Substitutions in a nanobody against an AbrB/MazE/SpoVT family protein

The target is an AbrB/MazE/SpoVT family DNA-binding domain-containing protein from Thermoprotei.

Target sequence: MASGVKPRRGSRGLPIETLPYKVRIYSNNQVLVPARLVRKLGIQNLRYAVVRIRIQDSVYTLHVKLLRTKYTDSRQFTIPKEIREKHGLSTNSEVEILDIGPPESPSQQATGSGAPG

Starting nanobody, numbered sequentially rather than by an antibody scheme: QVQLVESGGGLVQPGGSLRLSCAASGFTLSVLTLGWFRQDPGKEREFVAALRKDGSSTAYADSVKGRFTISRDNAKNTLYLQMNNPKPEDTAVYYCARGWSFLTTYSASRFFYWGQGTQVTVSS

Co-folded model of the target and the binder:
């Protein structure tokens, strides 16, 4: 991939800083949202997210719990079993994260993660 | 915390110009889709302009195309709306907003973070 494209899999501290990005599924069926991207998107305070993900030729909108790590801003979330089975996904299968945002409608989000003021 | 703060509104004469600013904190402009909306009292917010994360793709409402220009300054983490040749119908409260990274439509429902707004009044 040409310059400016992040490595295929992000991990804690990797230089993935933009969307979309490709990532490989961990053995626990989770995928990484790298710490730099979390900070650039300003989503450190989200416990849940809506994720758009491409798997092969299909795009899904997933409602996920963002799992924290103890010492970094990175997050992880689980690829649902139904989708893993439908596409035959296993450890190291590659998926593409297209977008990540809050689970509420924009009219219920304020500047700084609250409702509009 | 994500914040967007608009400034630069005020009174402008038709045919003049005005530049609105939106200072962002808690996130990086260059990785997101950003937009300007406007609102008359009692009406829904109306799309004005959007700038995609790469900065090369812009979209404008038909009513402002050719007169308004959206831009950003990554070093200042600031979004701009240059309003040239404003008309009385451009009078509104203007909001900057942040939405999904990949938008093909620019309804207000696709944006999650909003500023408090800045009033623009175009008078003769």
């Amino acid at each position: 991939m040409a310059s400016g494209v992040k490595p295929r899999r992000g991990s804690r501290g990797l230089p993935i800083e933009t969307l979309p990005y490709k990532v490989r599924i961990y053995s626990n069926n989770q995928v990484l949202v790298p710490a730099r991207l979390v900070r650039k998107l300003g989503i450190q305070n989200l416990r849940y997210a809506v994720v758009r993900i491409r798997i092969q030729d299909s795009v899904y909108t997933l409602h996920v719990k963002l799992l924290r790590t103890k010492y970094t801003d990175s997050r992880q979330f689980t690829i649902p079993k139904e989708i893993r089975e439908k596409h035959g996904l296993s450890t190291n299968s590659e998926v593409e994260i297209l977008d990540i945002g809050p689970p509420e409608s924009p009219s219920q989000q304020a500047t700084g993660s609250g409702a509009p003021g | 915390q994500v914040q967007l703060v608009e400034s630069g509104g005020g009174l402008v004469q038709p045919g003049g110009s005005l530049r609105l600013s939106c200072a962002a904190s808690g996130f990086t402009l260059s990785v997101l889709t950003l937009g300007w909306f406007r609102q008359d009292p009692g009406k829904e917010r109306e799309f004005v302009a959007a700038l995609r994360k790469d900065g090369s793709s812009t979209a404008y409402a038909d009513s402002v195309k050719g007169r308004f220009t959206i831009s950003r300054d990554n070093a200042k983490n600031t979004l701009y709306l240059q309003m040239n040749n404003p008309k009385p119908e451009d009078t509104a409260v203007y909001y900057c907003a942040r939405g999904w990274s990949f938008l093909t439509t620019y309804s207000a429902s696709r944006f999650f973070y909003w500023g408090q707004g800045t009033q623009v009044t175009v008078s003769s």

Nothing here is measured experimentally; the structures and binding effects are all computational predictions.

The first mutant combines Lys53Gly in CDR2 with Trp100Arg and Phe112Pro in CDR3, and its predicted binding is far weaker than the starting design's. Originally, Lys53 hydrogen-bonds to the target's Leu19 backbone, Trp100 lies against target Val50, Asp99, Ile100 and Gly101, and Phe112 rests on target Pro102 and Pro106. The mutant cannot be placed reliably, and the loss cannot be assigned to one substitution.

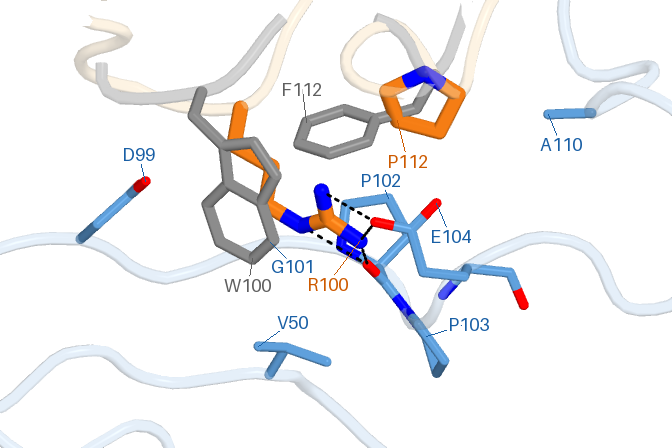
Trp100Arg and Phe112Pro, with old side chains gray and new ones orange, near target Val50, Asp99 and Pro102 in blue. Throughout, dashed lines are the polar contacts of just the one model drawn; the description keeps to bonds found in a majority of the models.

Ser101Tyr, Ser109Thr and Phe112Glu, all in CDR3, together underperform badly in silico. Ser101 hydrogen-bonds to target Asp99 through both backbone and side chain, while Ser109 has no stable contact. No dependable complex emerges; tyrosine may be too bulky, or glutamate ill suited to the target's prolines.

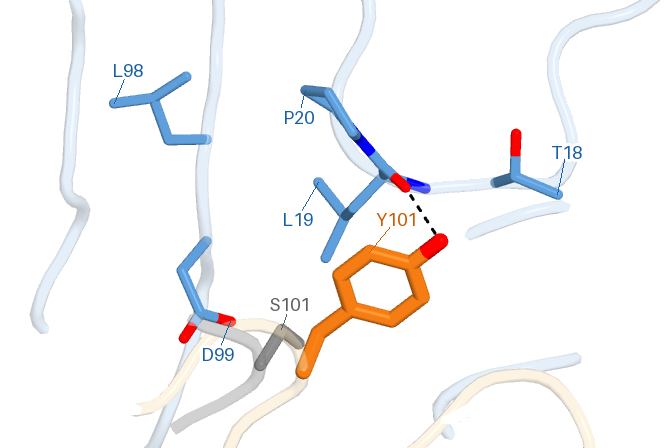
Ser101Tyr beside target Leu19, Pro20, Leu98 and Asp99.

Phe111Met in CDR3 leaves predicted binding essentially unchanged and is not kept. The phenylalanine only grazes target Pro106, and methionine finds no lasting partner. Although the nanobody shifts, this ring seems to contribute little.

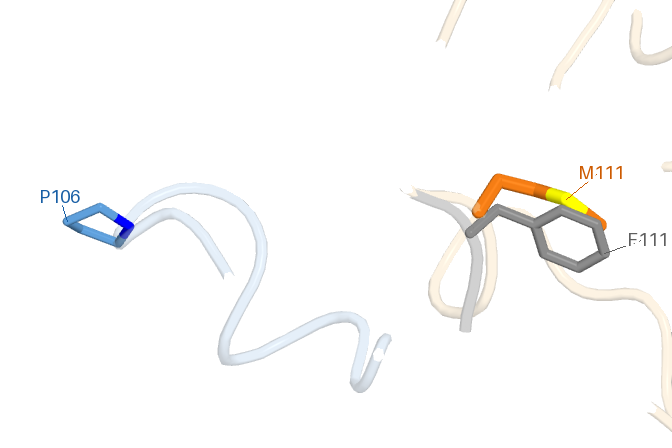
Phe111Met near target Pro106.

With Phe112Pro alone, predicted binding is much weaker. The ring that covers target Pro102 and Pro106 is gone, and the binding mode becomes uncertain. Proline also restricts the backbone and removes its amide hydrogen, so distortion of CDR3 may matter as well.

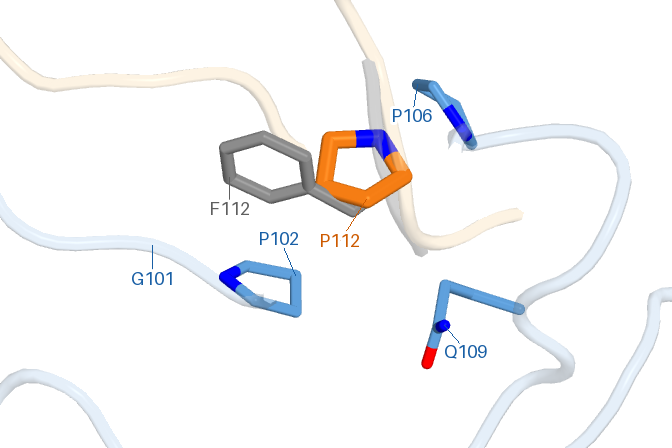
Phe112Pro superimposed on the earlier design's pose, with target Pro102 and Pro106.

A mutant carrying Leu32Ile in CDR1, Lys53Tyr and Phe112Leu underperforms in silico. It alters the residues that meet target Leu41, the Leu19 backbone and the proline patch, respectively. Without a trustworthy model of the complex, their effects cannot be separated.

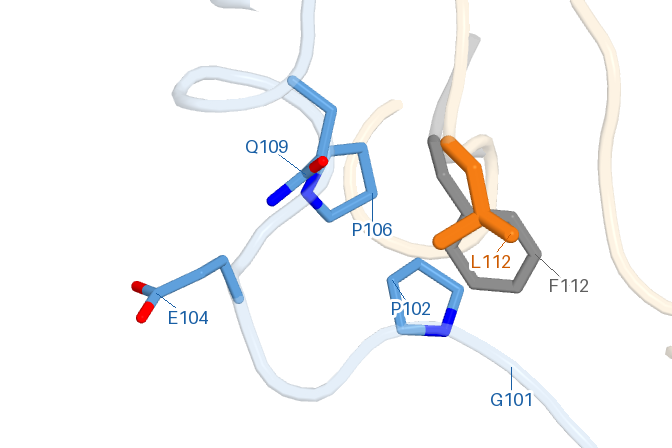
Phe112Leu overlaid on the earlier design's pose, near target Gly101, Pro102 and Pro106.

Trp100Arg by itself weakens predicted binding. Tryptophan lays a broad, flat ring over target Val50 and the Asp99 to Gly101 strand. Arginine could in principle pair with that aspartate, but no convincing arrangement appears, suggesting that the patch needs nonpolar coverage more than a countercharge.

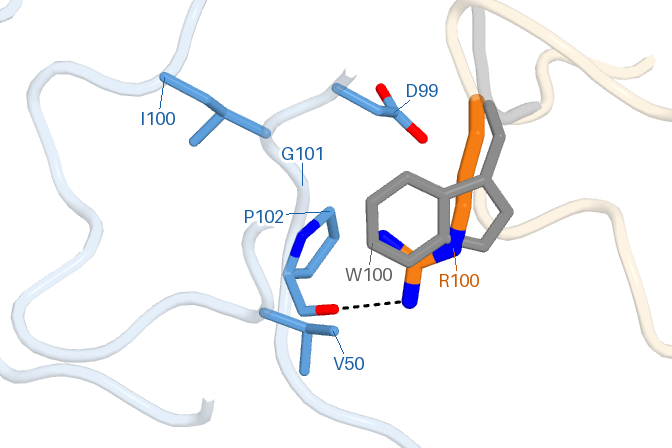
Trp100Arg against target Val50, Asp99, Ile100 and Gly101.

Phe27Glu in CDR1 underperforms in silico. Phe27 only brushes target Arg39 through Gly42, so its contacts hardly explain why the mutant has no well-defined placement. Phenylalanine here often supports the fold of CDR1, which a carboxylate might unsettle.

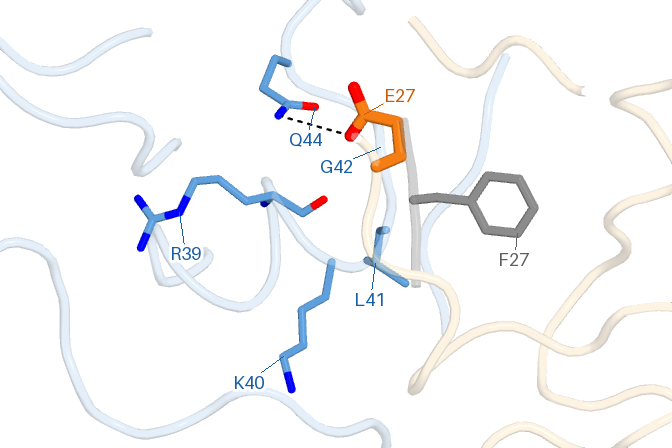
Phe27Glu beside target Arg39, Lys40, Leu41 and Gly42.

Pairing Gly26Ser in CDR1 with Arg98Met in CDR3 makes predicted binding far weaker. Gly26 skims target Arg39 and Gly42, and Arg98 donates a hydrogen bond to the target's Leu41 backbone. A methionine side chain cannot do that, but the complex is too uncertain to blame either substitution.

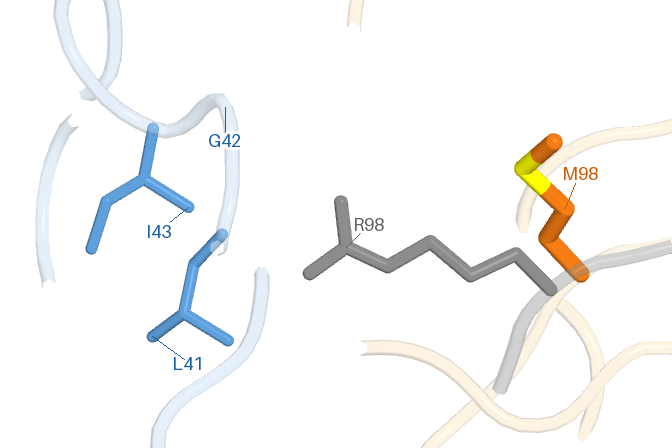
Arg98Met near target Leu41, Gly42 and Ile43.

Ser101Ala outperforms the starting design in silico and becomes the current lead. The hydroxyl's hydrogen bond to target Asp99 disappears, the backbone bond survives, and alanine now nestles against target Leu19. A polar group costs energy to strip of water, so a methyl plausibly suits this spot beside a leucine better.

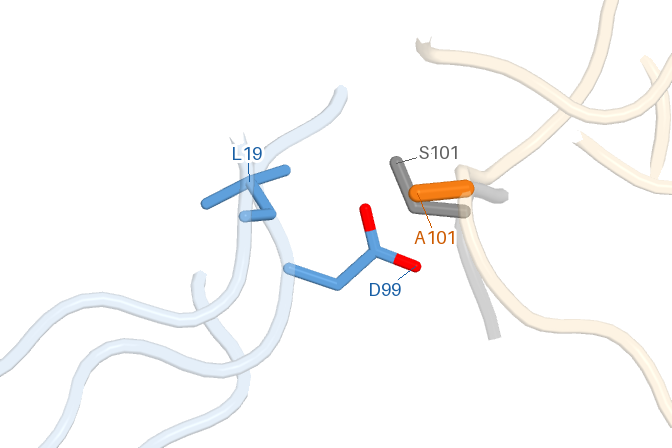
Ser101Ala with target Leu19 and Asp99.

On that background, Trp100Ile gives much weaker predicted binding, with no reliable docked arrangement. Isoleucine is hydrophobic but short and branched. Taken with the arginine result, this suggests that target Val50 and the neighbouring strand call for the ring's size and flatness too.

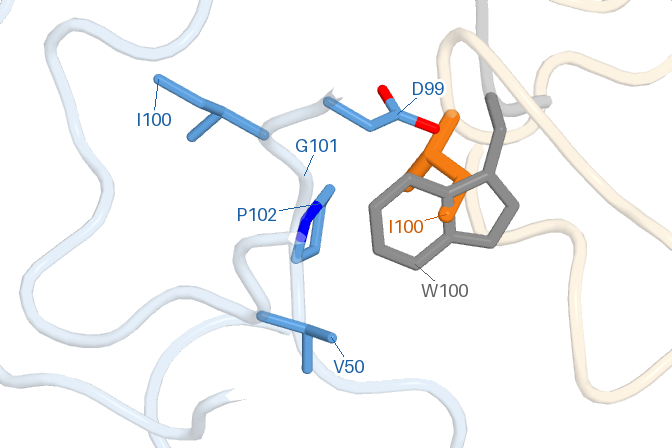
Trp100Ile against target Val50 and Asp99 through Pro102.

Lys53Asn, Phe102Met in CDR3 and Phe112Gly together perform on a par with the current lead in silico and are not retained. Asn53 hydrogen-bonds to the target's Leu19 backbone, where lysine now has only glancing contact. Met102 keeps the backbone bond to target Asp99 and the packing against Pro20, trades Leu19 for Leu98, and adds a backbone bond to target Arg52. Gly112 loses the contact with target Pro102. Gains may offset losses, but the ring at 112 appears dispensable in this combination.

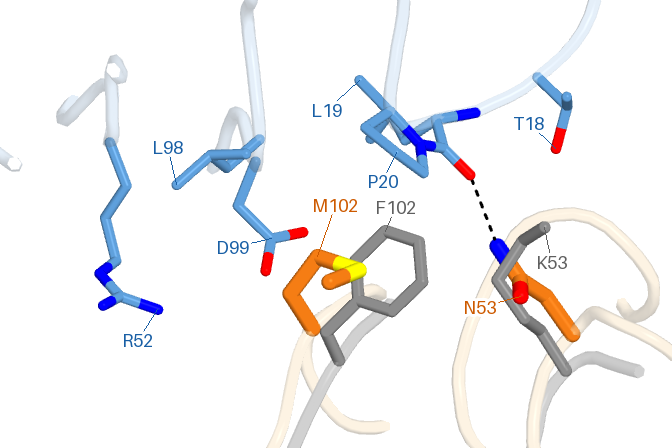
Phe102Met and Lys53Asn among target Leu19, Pro20, Arg52, Leu98 and Asp99.

For Gly26Leu, predicted binding is weaker. Leucine stays at the fringe of target Arg39 and Gly42, the faint contact with target Leu41 goes, and the nanobody moves. The added bulk gains no real packing, and the loop may prefer glycine's flexibility.

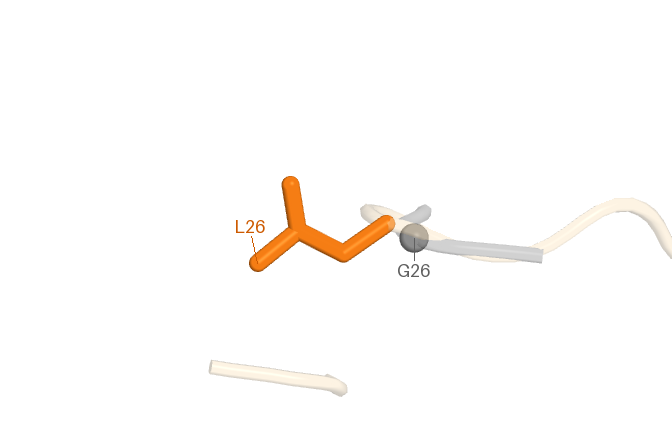
Gly26Leu, with no target residue close enough to be drawn.

Arg98Lys with Ala101Leu underperforms the current lead in silico and leaves the bound geometry unresolved. Lysine may not reproduce arginine's bond to the target's Leu41 backbone, or leucine may crowd the space beside target Leu19 and Asp99.

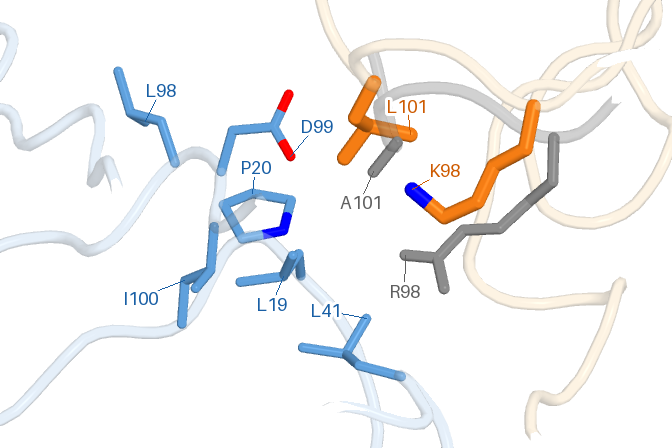
Ala101Leu and Arg98Lys with target Leu19, Leu41 and Asp99.

Lys53Thr weakens predicted binding. Lysine lightly touches target Thr18 and Leu19, whereas threonine holds no steady contact. Perhaps its short, branched side chain cannot reach a loop that both lysine and asparagine can.

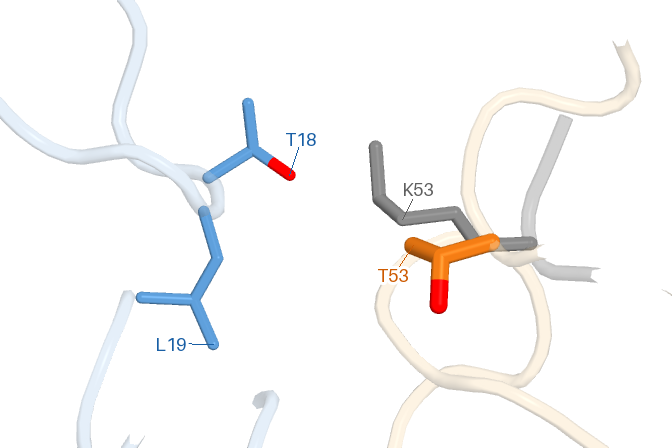
Lys53Thr near target Thr18 and Leu19.

Val31Leu in CDR1 with Arg98Ala outperforms the current lead by a wide margin in silico, and both are carried forward. Where valine meets only target Lys40, leucine also reaches Thr18 and Leu41. Ala98 gives up the bond to the target's Leu41 backbone, but the nanobody resettles: its Tyr113 now hydrogen-bonds to the backbone of target Leu41 and Gly42, and its Lys53 to target Thr18, while its Thr28 stops packing against target Lys40. Removing the long arginine may make room for this fit, though neither substitution is tested alone.

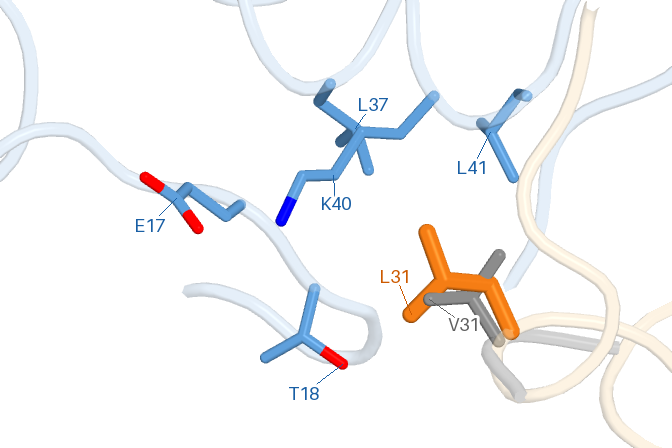
Val31Leu among target Thr18, Leu37, Lys40 and Leu41.

With Phe102Asp and Phe112Ile, predicted binding is far weaker, and no credible complex is found. In the current lead, Phe102 sits on target Leu19, Pro20 and Leu98, and Phe112 on target Pro102. Burying a carboxylate in the first, hydrophobic patch is probably costly, although isoleucine may contribute.

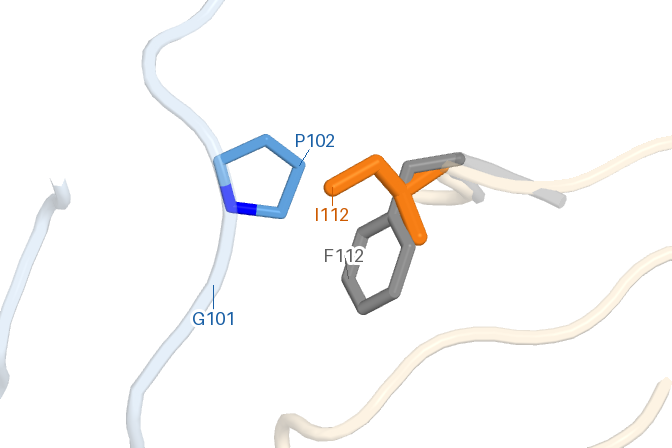
Phe112Ile laid onto the earlier design's pose, beside target Gly101 and Pro102.

Leu31Val, Arg52Lys in CDR2 and Ala108Leu in CDR3 together give stronger predicted binding, and this mutant becomes the current lead. The restored valine loses target Thr18 but keeps Lys40 and Leu41, and the nanobody's Thr28 again leans on target Lys40. Binder positions 52 and 108 have no persistent target contact before or after, so the contacts do not clearly explain the gain. Leucine at 31 is evidently unnecessary in this background.

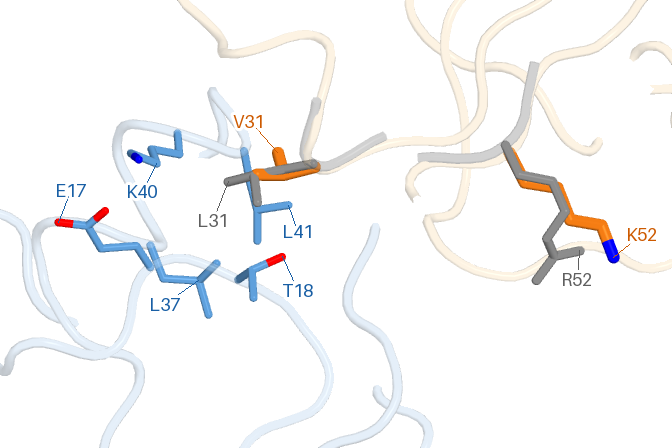
Leu31Val and Arg52Lys, with target Thr18, Lys40 and Leu41.

That last mutant is the best design overall, with far stronger predicted binding than the start and a confidently modelled interface. Its net substitutions are Arg52Lys, Arg98Ala, Ser101Ala and Ala108Leu.

Final sequence: QVQLVESGGGLVQPGGSLRLSCAASGFTLSVLTLGWFRQDPGKEREFVAALKKDGSSTAYADSVKGRFTISRDNAKNTLYLQMNNPKPEDTAVYYCAAGWAFLTTYSLSRFFYWGQGTQVTVSS

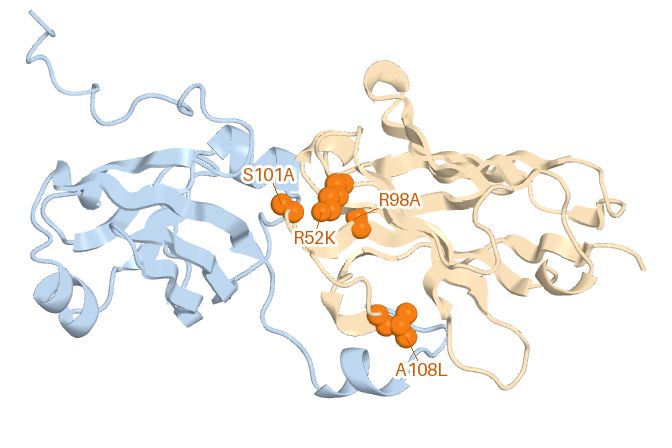
The whole final complex, with the target pale blue, the nanobody pale orange and side chains that differ from the start as orange spheres.

The predictions favor a binder whose CDR3 covers the target's Leu98 to Gly101 strand and the nonpolar residues around it. That means a broad aromatic ring at binder position 100, a small nonpolar residue at 101, and a large hydrophobic one at 102, with the backbone of the latter two bonded to target Asp99. Binder Phe112 extends the coverage to target Pro102, though it appears more negotiable, and framework Arg45 and Trp114 meet target Pro116.

Around target Lys40 to Gly42, they favor packing by the binder's Val2, Thr28, Val31 and Leu32, with hydrogen bonds to the target backbone from Thr28 and Tyr113. The tyrosine's bonds appear in designs with a small residue, alanine, at 98. Position 53 seems to need a polar side chain that reaches target Thr18 or Leu19. The single substitutions argue against arginine or isoleucine at 100, proline at 112, glutamate at 27, leucine at 26 and threonine at 53. Bulk at 101 and negative charge at 102 also look unfavorable, though that evidence comes only from combined substitutions.